Designing a minibinder against HTLV-1 integrase

The target was the catalytic domain of integrase, the part of the human T-cell leukemia virus 1 Gag-Pro-Pol polyprotein that inserts viral DNA into the host genome. The site lay mainly on a helical surface, where a hydrophobic patch was bordered by polar residues.

Target sequence: RGLLPNHIWQGDITHFKYKNTLYRLHVWVDTFSGAISATQKRKETSSEAISSLLQAIAQLGKPSYINTDNGPAYISQDFLSMCTSLAIRHTTHVPYNPTSSGLVERSNGILKTLLYKYFTDRPDLPMDNALSIALWTINHLNVLTHCHKTRWQLHHSPRLQPIPETHSLI

Starting minibinder, 83 residues: MKKEVKIDVSKYSKEKKHLLLLGLRLLKEGQINPAQLKMFADLLGVDNPQLEKFLDEIAEENAKVEEVEEDDGDIIIVKYKIQ

Backbone model:
């Protein structure tokens, strides 16, 4: 788990079926703030994974480390070369690891539950609109019980609590 | 209206050229938008006025990239259509 925003992210591709269409949700989760970026794609190739990571970086900032499984999208030469050139350290985990995968699995669950609710209430909602509303709700509106802050507040306001970086060398 | 831009990449390393080509092809495929490609180029340390002017134009004009070609490793040629 990360020590500050944009230290360590977890990435995953999860499936979501709607109106006989199978969507691949490319999810990135900041392991400190819990902030989520997700994009829907029809495929899970390296191009889609690269696109999803660039979109996440545009929204959340650049991570120092990313952790994924060893799926083909994440181990391609193009994906690895991008990580190296952007100074992002990429690590992989085995497909089953309760410690390293738990946060992204919970994040996928929250996202899918919200999407199912939206489509139950409004079956004609376009997928991209539903995803945008879900991400806004998760990051900006849902208050985390243990800290009384949103994921977005945790991600973008660590300076409101001056971290002892100047008083304790890390 | 069909247009073309030539981006001089002769001063960049092979890795930067490859990743710029990848970014431009992602743009052509609609996988990223012009602002995301500008961010990618900035993160790569690419300071290229031709690329920046091109990205600003296609963002304003809602243009569609039609072809991305590499000419002898020194020039990337981008053909696009303003709609």
């Amino acid at each position: 788990r990360g020590l500050l925003p944009n230290h360590i992210w977890q990435g995953d591709i999860t499936h979501f079926k709607y109106k006989n269409t199978l969507y691949r949700l490319h999810v990135w989760v900041d392991t400190f703030s819990g902030a989520i970026s997700a994009t829907q794609k029809r495929k899970e190739t390296s191009s889609e994974a690269i696109s999803s990571l660039l979109q996440a970086i545009a929204q959340l900032g650049k991570p120092s480390y990313i952790n994924t499984d060893n799926g083909p999208a994440y181990i391609s030469q193009d994906f690895l070369s991008m990580c190296t050139s952007l100074a992002i350290r990429h690590t992989t985990h085995v497909p089953y690891n309760p410690t390293s995968s738990g946060l992204v699995e919970r994040s996928n669950g929250i996202l899918k539950t919200l999407l199912y609710k939206y489509f139950t209430d409004r079956p004609d909602l376009p997928m991209d609109n539903a995803l945008s509303i879900a991400l806004w709700t998760i990051n900006h509106l849902n208050v985390l019980t243990h800290c009384h802050k949103t994921r977005w507040q945790l991600h973008h306001s660590p300076r409101l609590q001056p971290i002892p970086e100047t008083h304790s060398l890390i | 209206m069909k247009k073309e831009v030539k981006i001089d990449v002769s001063k960049y390393s092979k890795e930067k050229k490859h990743l710029l080509l990848l970014g431009l092809r992602l743009l052509k495929e609609g996988q990223i938008n012009p602002a995301q490609l500008k961010m990618f180029a900035d993160l790569l340390g690419v300071d290229n006025p031709q690329l920046e002017k091109f990205l600003d134009e296609i963002a304003e004009e809602n243009a569609k990239v039609e072809e991305v070609e590499e000419d002898d490793g020194d020039i990337i040629i981008v053909k696009y259509k303003i709609q």

All structures here were computed rather than measured, so every effect on binding is a prediction.

At the start, the binder's second helix laid Met39, Phe40, Leu43 and Leu44 across target Leu54, Ile57, Ala58, Met82 and Leu86. Its first helix contributed His18, Leu19, Leu22 and Leu26, with His18 hydrogen-bonded to target Asp78. In the connecting loop, Ile32 touched target Ser51, while Gln31 formed a hydrogen bond with target Lys41 and backbone hydrogen bonds with Ser51 and Gln55. All substitutions below were made in the binder, each on the current lead, meaning the best design so far.

1. Leu22→Ile was computed to be favorable and gave the new lead. Both isomers rested against target Asp78, but elsewhere binder Leu26 and Gln31 gained packing with target Ser51, and binder Leu43 reached target Lys62. Branching closer to the backbone may have adjusted how the first helix sat.

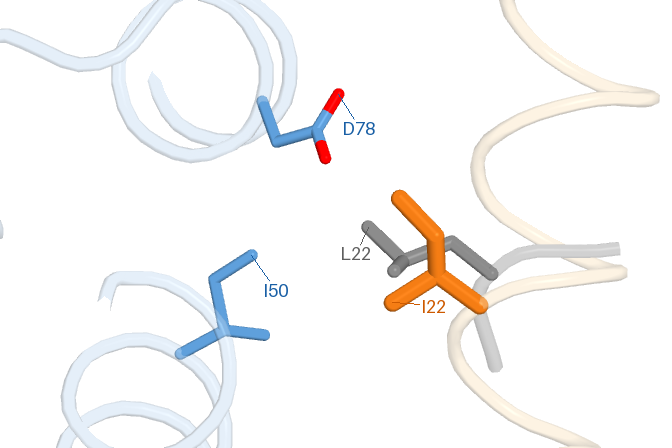
Leu22→Ile beside target Ile50 and Asp78, with the old side chain gray, the new one orange and target residues blue. Only one of the repeated predictions is pictured each time, with dashes for its possible hydrogen bonds; the text follows the consensus of the predictions, so the two can differ.

2. Gln31→Glu, Leu43→Phe and Val46→Glu were strongly disfavored by the calculation. The binder could no longer be placed reliably. The substitutions had put a charge on the loop's hydrogen-bonding residue, enlarged a side chain next to target Lys62 and Leu86, and charged a noncontacting loop position, so no single cause could be assigned.

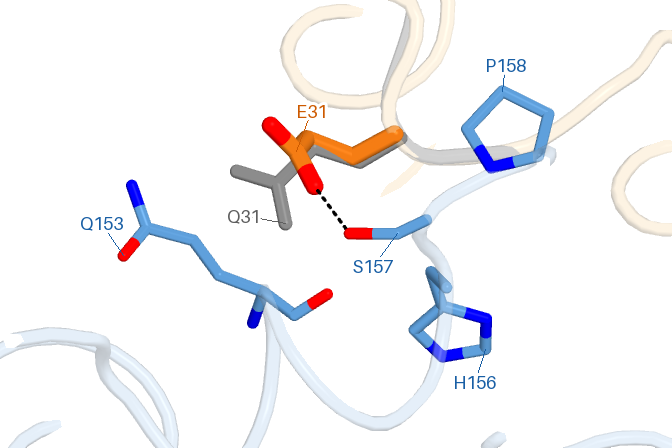
Gln31→Glu with target Gln153, His156, Ser157 and Pro158, the old binder overlaid on the new pose.

3. With Glu29→Asp, Ile58→Val and Asp71→Glu, the modelled interaction got slightly stronger, and all three were kept. Glu29 had only grazed target Ser47, and none of the new residues made a lasting contact. Binder Leu19 and Leu43 lost touch with target Ser81 and Lys62, respectively. The contacts did not explain the small gain.

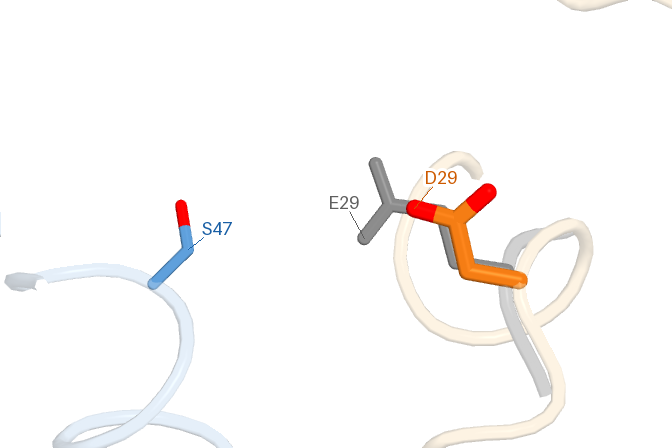
Glu29→Asp near target Ser47.

4. Val78→Ala was computed to be unfavorable and was dropped. Neither side chain reached the target from this position in the third strand. Valine suits strands better than alanine does, so an effect on the binder's own fold was possible, though unproven.

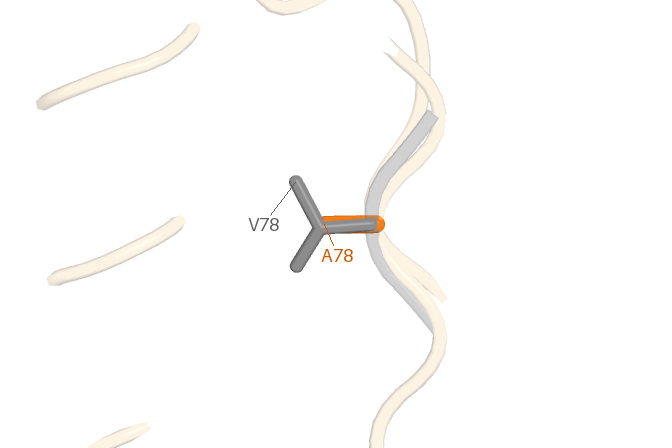
Val78→Ala, with no target residue close enough to draw.

5. Leu21→Ser, Gln36→Leu and Leu43→Phe made the modelled interaction much weaker, leaving the lead unchanged. Gln36 had skimmed target Gln55 and Ala58, whereas Leu36 settled against Leu54 and Gln55. Binder position 43 exchanged target Leu86 for Ile57, and position 21 stayed out of contact. Binder His18 switched its hydrogen bond from target Asp78 to Ser81, while binder Ile22 and Leu26 lost contacts, suggesting that the first helix had shifted.

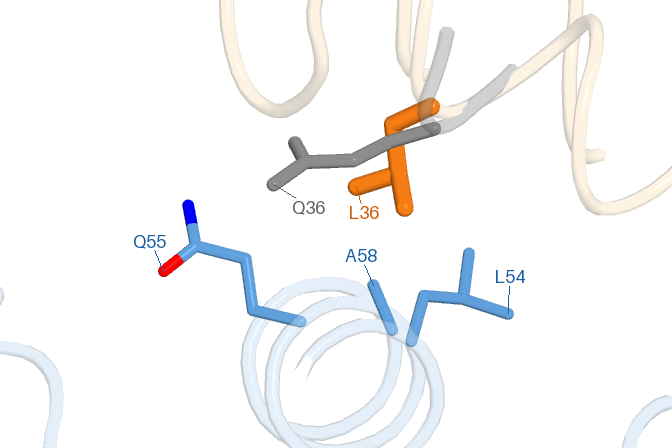
Gln36→Leu beside target Leu54, Gln55 and Ala58.

6. The calculation strongly disfavored His18→Gln, Gln36→Leu and Met39→Trp, and they were discarded. No dependable binding arrangement emerged. His18 had bonded to target Asp78, and Met39 had fitted among target Leu54, Ile57 and Ala58. A rigid indole may not fit where flexible methionine did, although that change was not isolated.

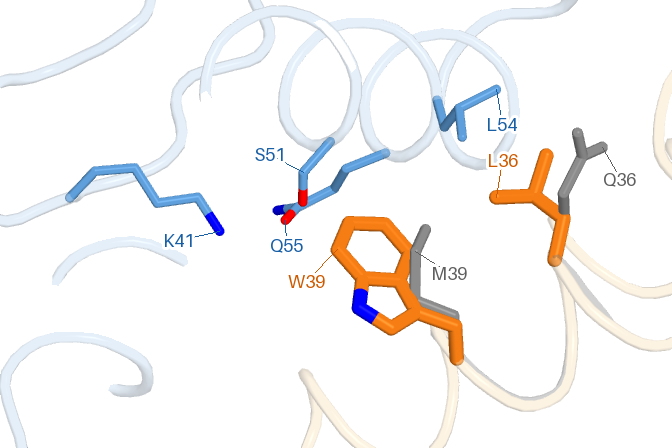
Met39→Trp and Gln36→Leu with target Lys41, Ser51, Leu54 and Gln55, the old binder overlaid on the new pose.

7. Met39→Trp, Leu43→Phe and Gly73→Asp were computed to be highly unfavorable and were not kept. The binder's placement became uncertain. Two aromatic replacements could have crowded the hydrophobic patch, while losing glycine could have strained a loop outside the interface.

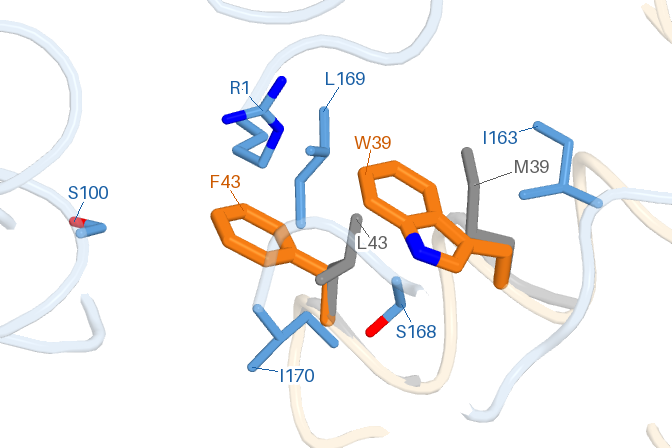
Met39→Trp and Leu43→Phe with target Arg1, Ser100, Ile163 and Leu169, the old binder overlaid on the new pose.

8. After Leu26→Asn, the modelled interaction got much weaker, so leucine stayed. It had lain against target Ser47 and Ser51, and with asparagine no trustworthy pose was found. This single substitution suggested that the position needed nonpolar bulk, even though its partners were serines.

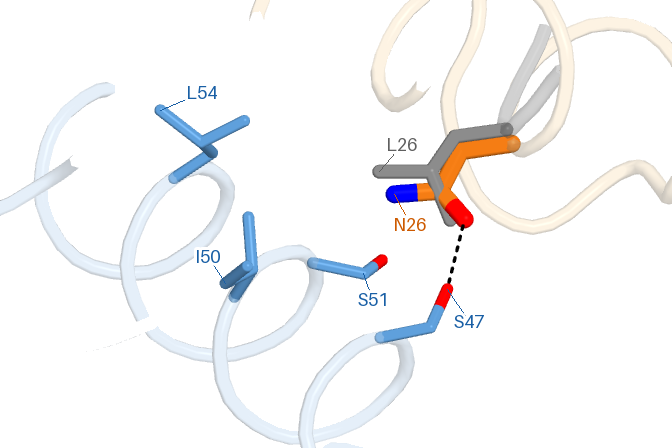
Leu26→Asn with target Ser47, Ile50, Ser51 and Leu54.

9. Gln31→Ser was strongly disfavored by the calculation and set aside. Serine retained the backbone hydrogen bond with target Gln55 but lost the bonds to Lys41 and Ser51, probably in part because it lacked glutamine's reach. Binder Leu26 and Phe40 also lost contact with target Ser47 and Met82, respectively, and new contacts elsewhere did not compensate.

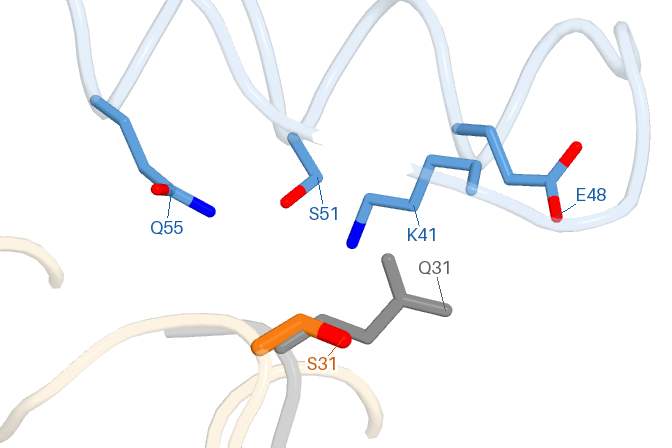
Gln31→Ser with target Lys41, Glu48, Ser51 and Gln55.

10. Together, Ile22→Leu, Gln31→Glu and Lys79→Tyr were computed to be very unfavorable, and the current lead stood. Glu31 formed a salt bridge with target Lys41, but it also sat near negatively charged target Glu48 and lost the backbone bond with Gln55. Repulsion may have offset the attraction. Binder Ile22 by now touched target Ile50 as well as Asp78, whereas leucine met only Asp78. Position 79 made no steady contact.

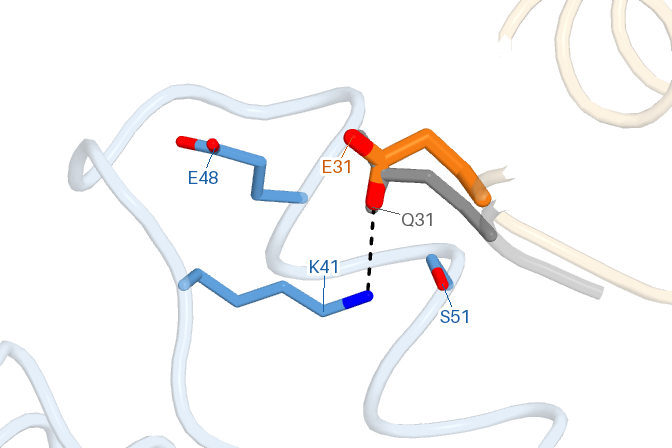
Gln31→Glu with target Lys41, Glu48 and Ser51.

11. Leu26→Val, Leu43→Val and Leu44→Gly greatly weakened the modelled interaction and were rejected. The binder had no well-defined position on the target. Shortening these side chains presumably removed surface that had covered target Ser47, Ser51 and Leu86, and both valine and glycine support helices less well than leucine.

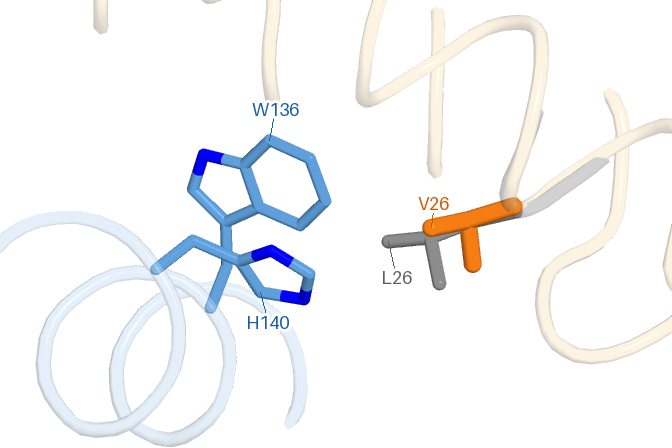
Leu26→Val with target Trp136 and His140, the old binder overlaid on the new pose.

12. Gln36→Val, Ile77→Val and Gln83→Asn were favored by the calculation, and all entered the current lead. Where glutamine had only brushed target Gln55 and Ala58, Val36 nestled against Leu54. Extending the hydrophobic contact with a compact side chain was a plausible explanation, but the other two substitutions, both away from the interface, could have contributed.

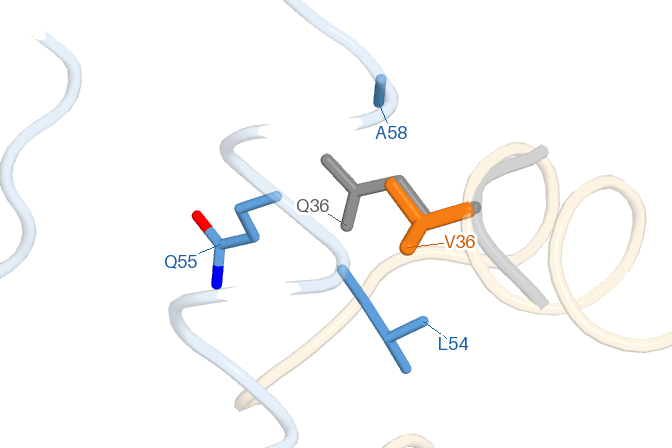
Gln36→Val beside target Leu54, Gln55 and Ala58.

13. With Glu15→His, Val36→Trp and Phe40→Val, the modelled interaction got far weaker, and none was retained. The predicted placement was unreliable. Glu15 had scarcely reached target Ser81, but Phe40 had spanned target Leu54, Met82 and Leu86. Removing that ring while adding bulk at binder position 36 may have spoiled the second helix's fit.

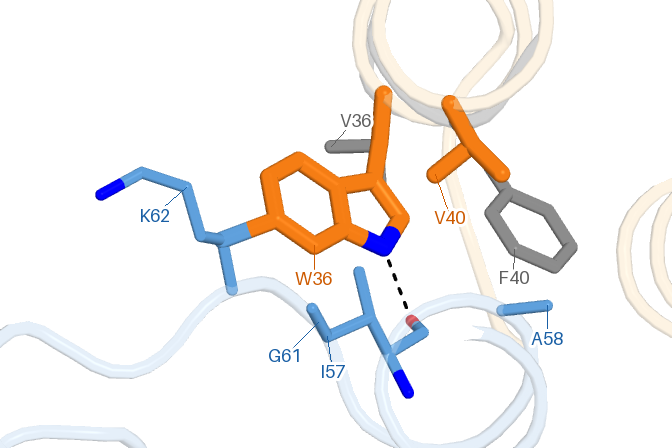
Val36→Trp and Phe40→Val with target Ile57, Ala58, Gly61 and Lys62, the old binder overlaid on the new pose.

14. Ile22→Leu, Asp29→Glu and Val77→Ile were computed to be roughly neutral, so the lead was kept. Binder positions 22 and 26 lost contact with target Ile50 and Ser51, respectively. New hydrogen bonds, from binder Glu15 to target Ser81 and binder Gln31 to target Glu48, may have balanced those losses. Isoleucine's earlier advantage thus seemed to depend on the surrounding sequence.

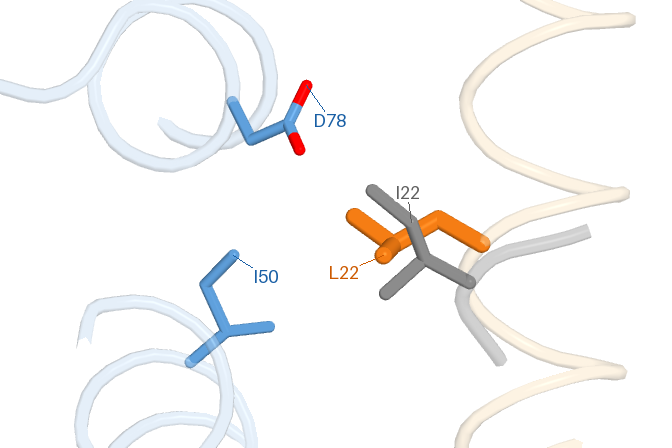
Ile22→Leu beside target Ile50 and Asp78.

15. Glu4→Lys, Glu61→Thr and Val78→Ala left the modelled interaction about the same and were not adopted. None of these positions engaged the target before or after. Val78→Ala had been unfavorable alone in step 4, so its cost apparently varied with context, in a way the contacts did not explain.

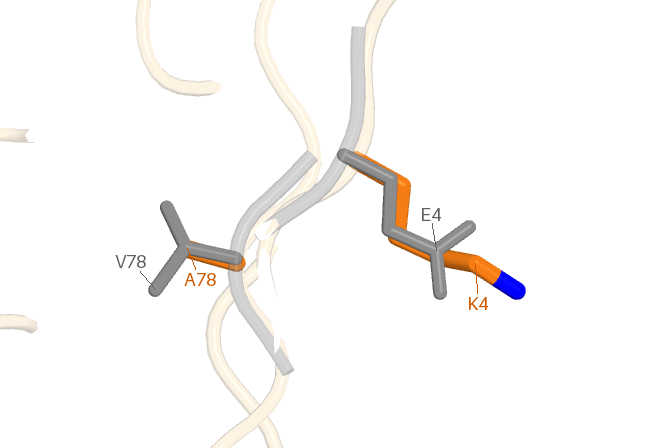
Glu4→Lys and Val78→Ala, with no target residue close enough to draw.

16. Glu15→His, Leu19→Met and Gln31→Thr were heavily disfavored by the calculation and dropped. His15 made no stable contact, while Met19 touched target Ser81 in addition to Met82. Thr31 preserved the backbone bonds with target Ser51 and Gln55 but lost the Lys41 bond, and binder positions 26 and 31 both lost packing with target Ser51. As in step 9, a short side chain at position 31 was a likely contributor.

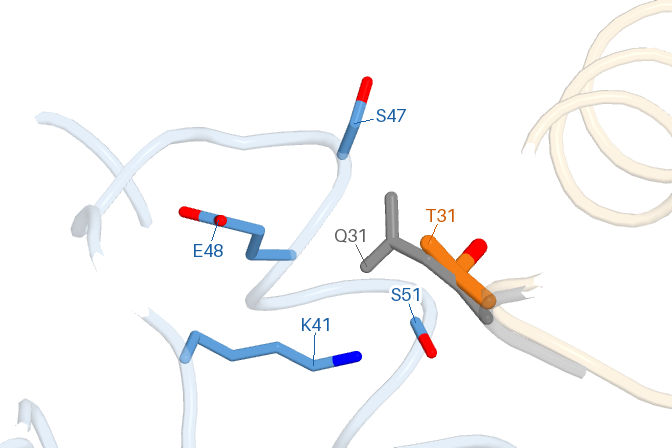
Gln31→Thr with target Lys41, Ser47, Glu48 and Ser51.

17. Asp29→Glu made essentially no computed difference, and aspartate remained. The longer side chain restored only a glancing contact with target Ser47, suggesting that either acid suited this peripheral position.

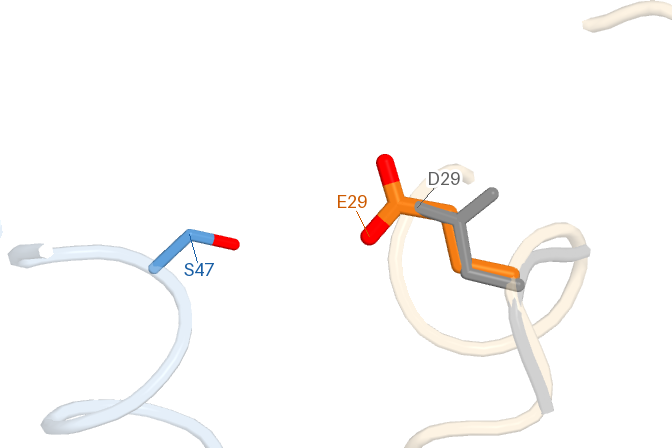
Asp29→Glu near target Ser47.

The best design was the lead from step 12, carrying Leu22→Ile, Glu29→Asp, Gln36→Val, Ile58→Val, Asp71→Glu, Ile77→Val and Gln83→Asn. It was computed to be far more favorable than the start, and its interface was predicted with confidence.

Final sequence: MKKEVKIDVSKYSKEKKHLLLIGLRLLKDGQINPAVLKMFADLLGVDNPQLEKFLDEVAEENAKVEEVEEEDGDIIVVKYKIN

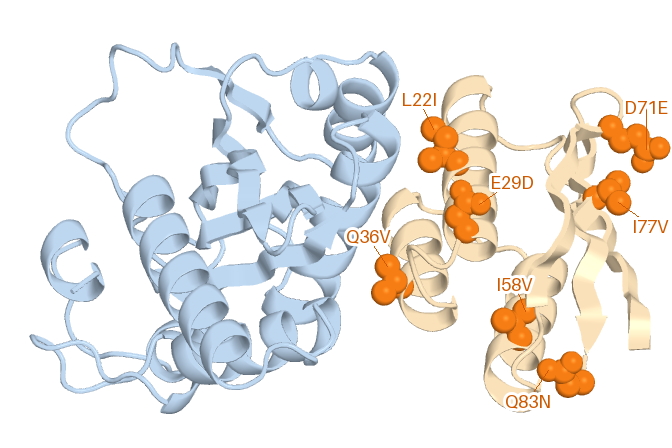
The final complex, with the target pale blue, the binder pale orange and side chains that differ from the start as orange spheres.

Against this target, the predictions favored a closely fitted hydrophobic face on the binder's second helix. Compact Val36 met target Leu54, flexible Met39 covered target Leu54, Ile57 and Ala58, and aromatic Phe40 bridged target Leu54, Met82 and Leu86. Binder Leu43 and Leu44 also lay against target Leu86. On the first helix, the favored design set His18 to hydrogen-bond with target Asp78, Leu19 against target Met82, Ile22 against target Ile50 and Asp78, and Leu26 against target Ser47 and Ser51. In the loop, beside Ile32, it used the long, neutral Gln31 to reach target Lys41 without bringing a negative charge near target Glu48.

The clearest changes to avoid, each predicted to be very costly alone, were polar asparagine at binder position 26 and short serine at 31. With less certainty, because they came in groups, the predictions also argued against glutamate or threonine at 31, tryptophan at 36 or 39, phenylalanine at 43, and smaller side chains at 26, 40, 43 or 44.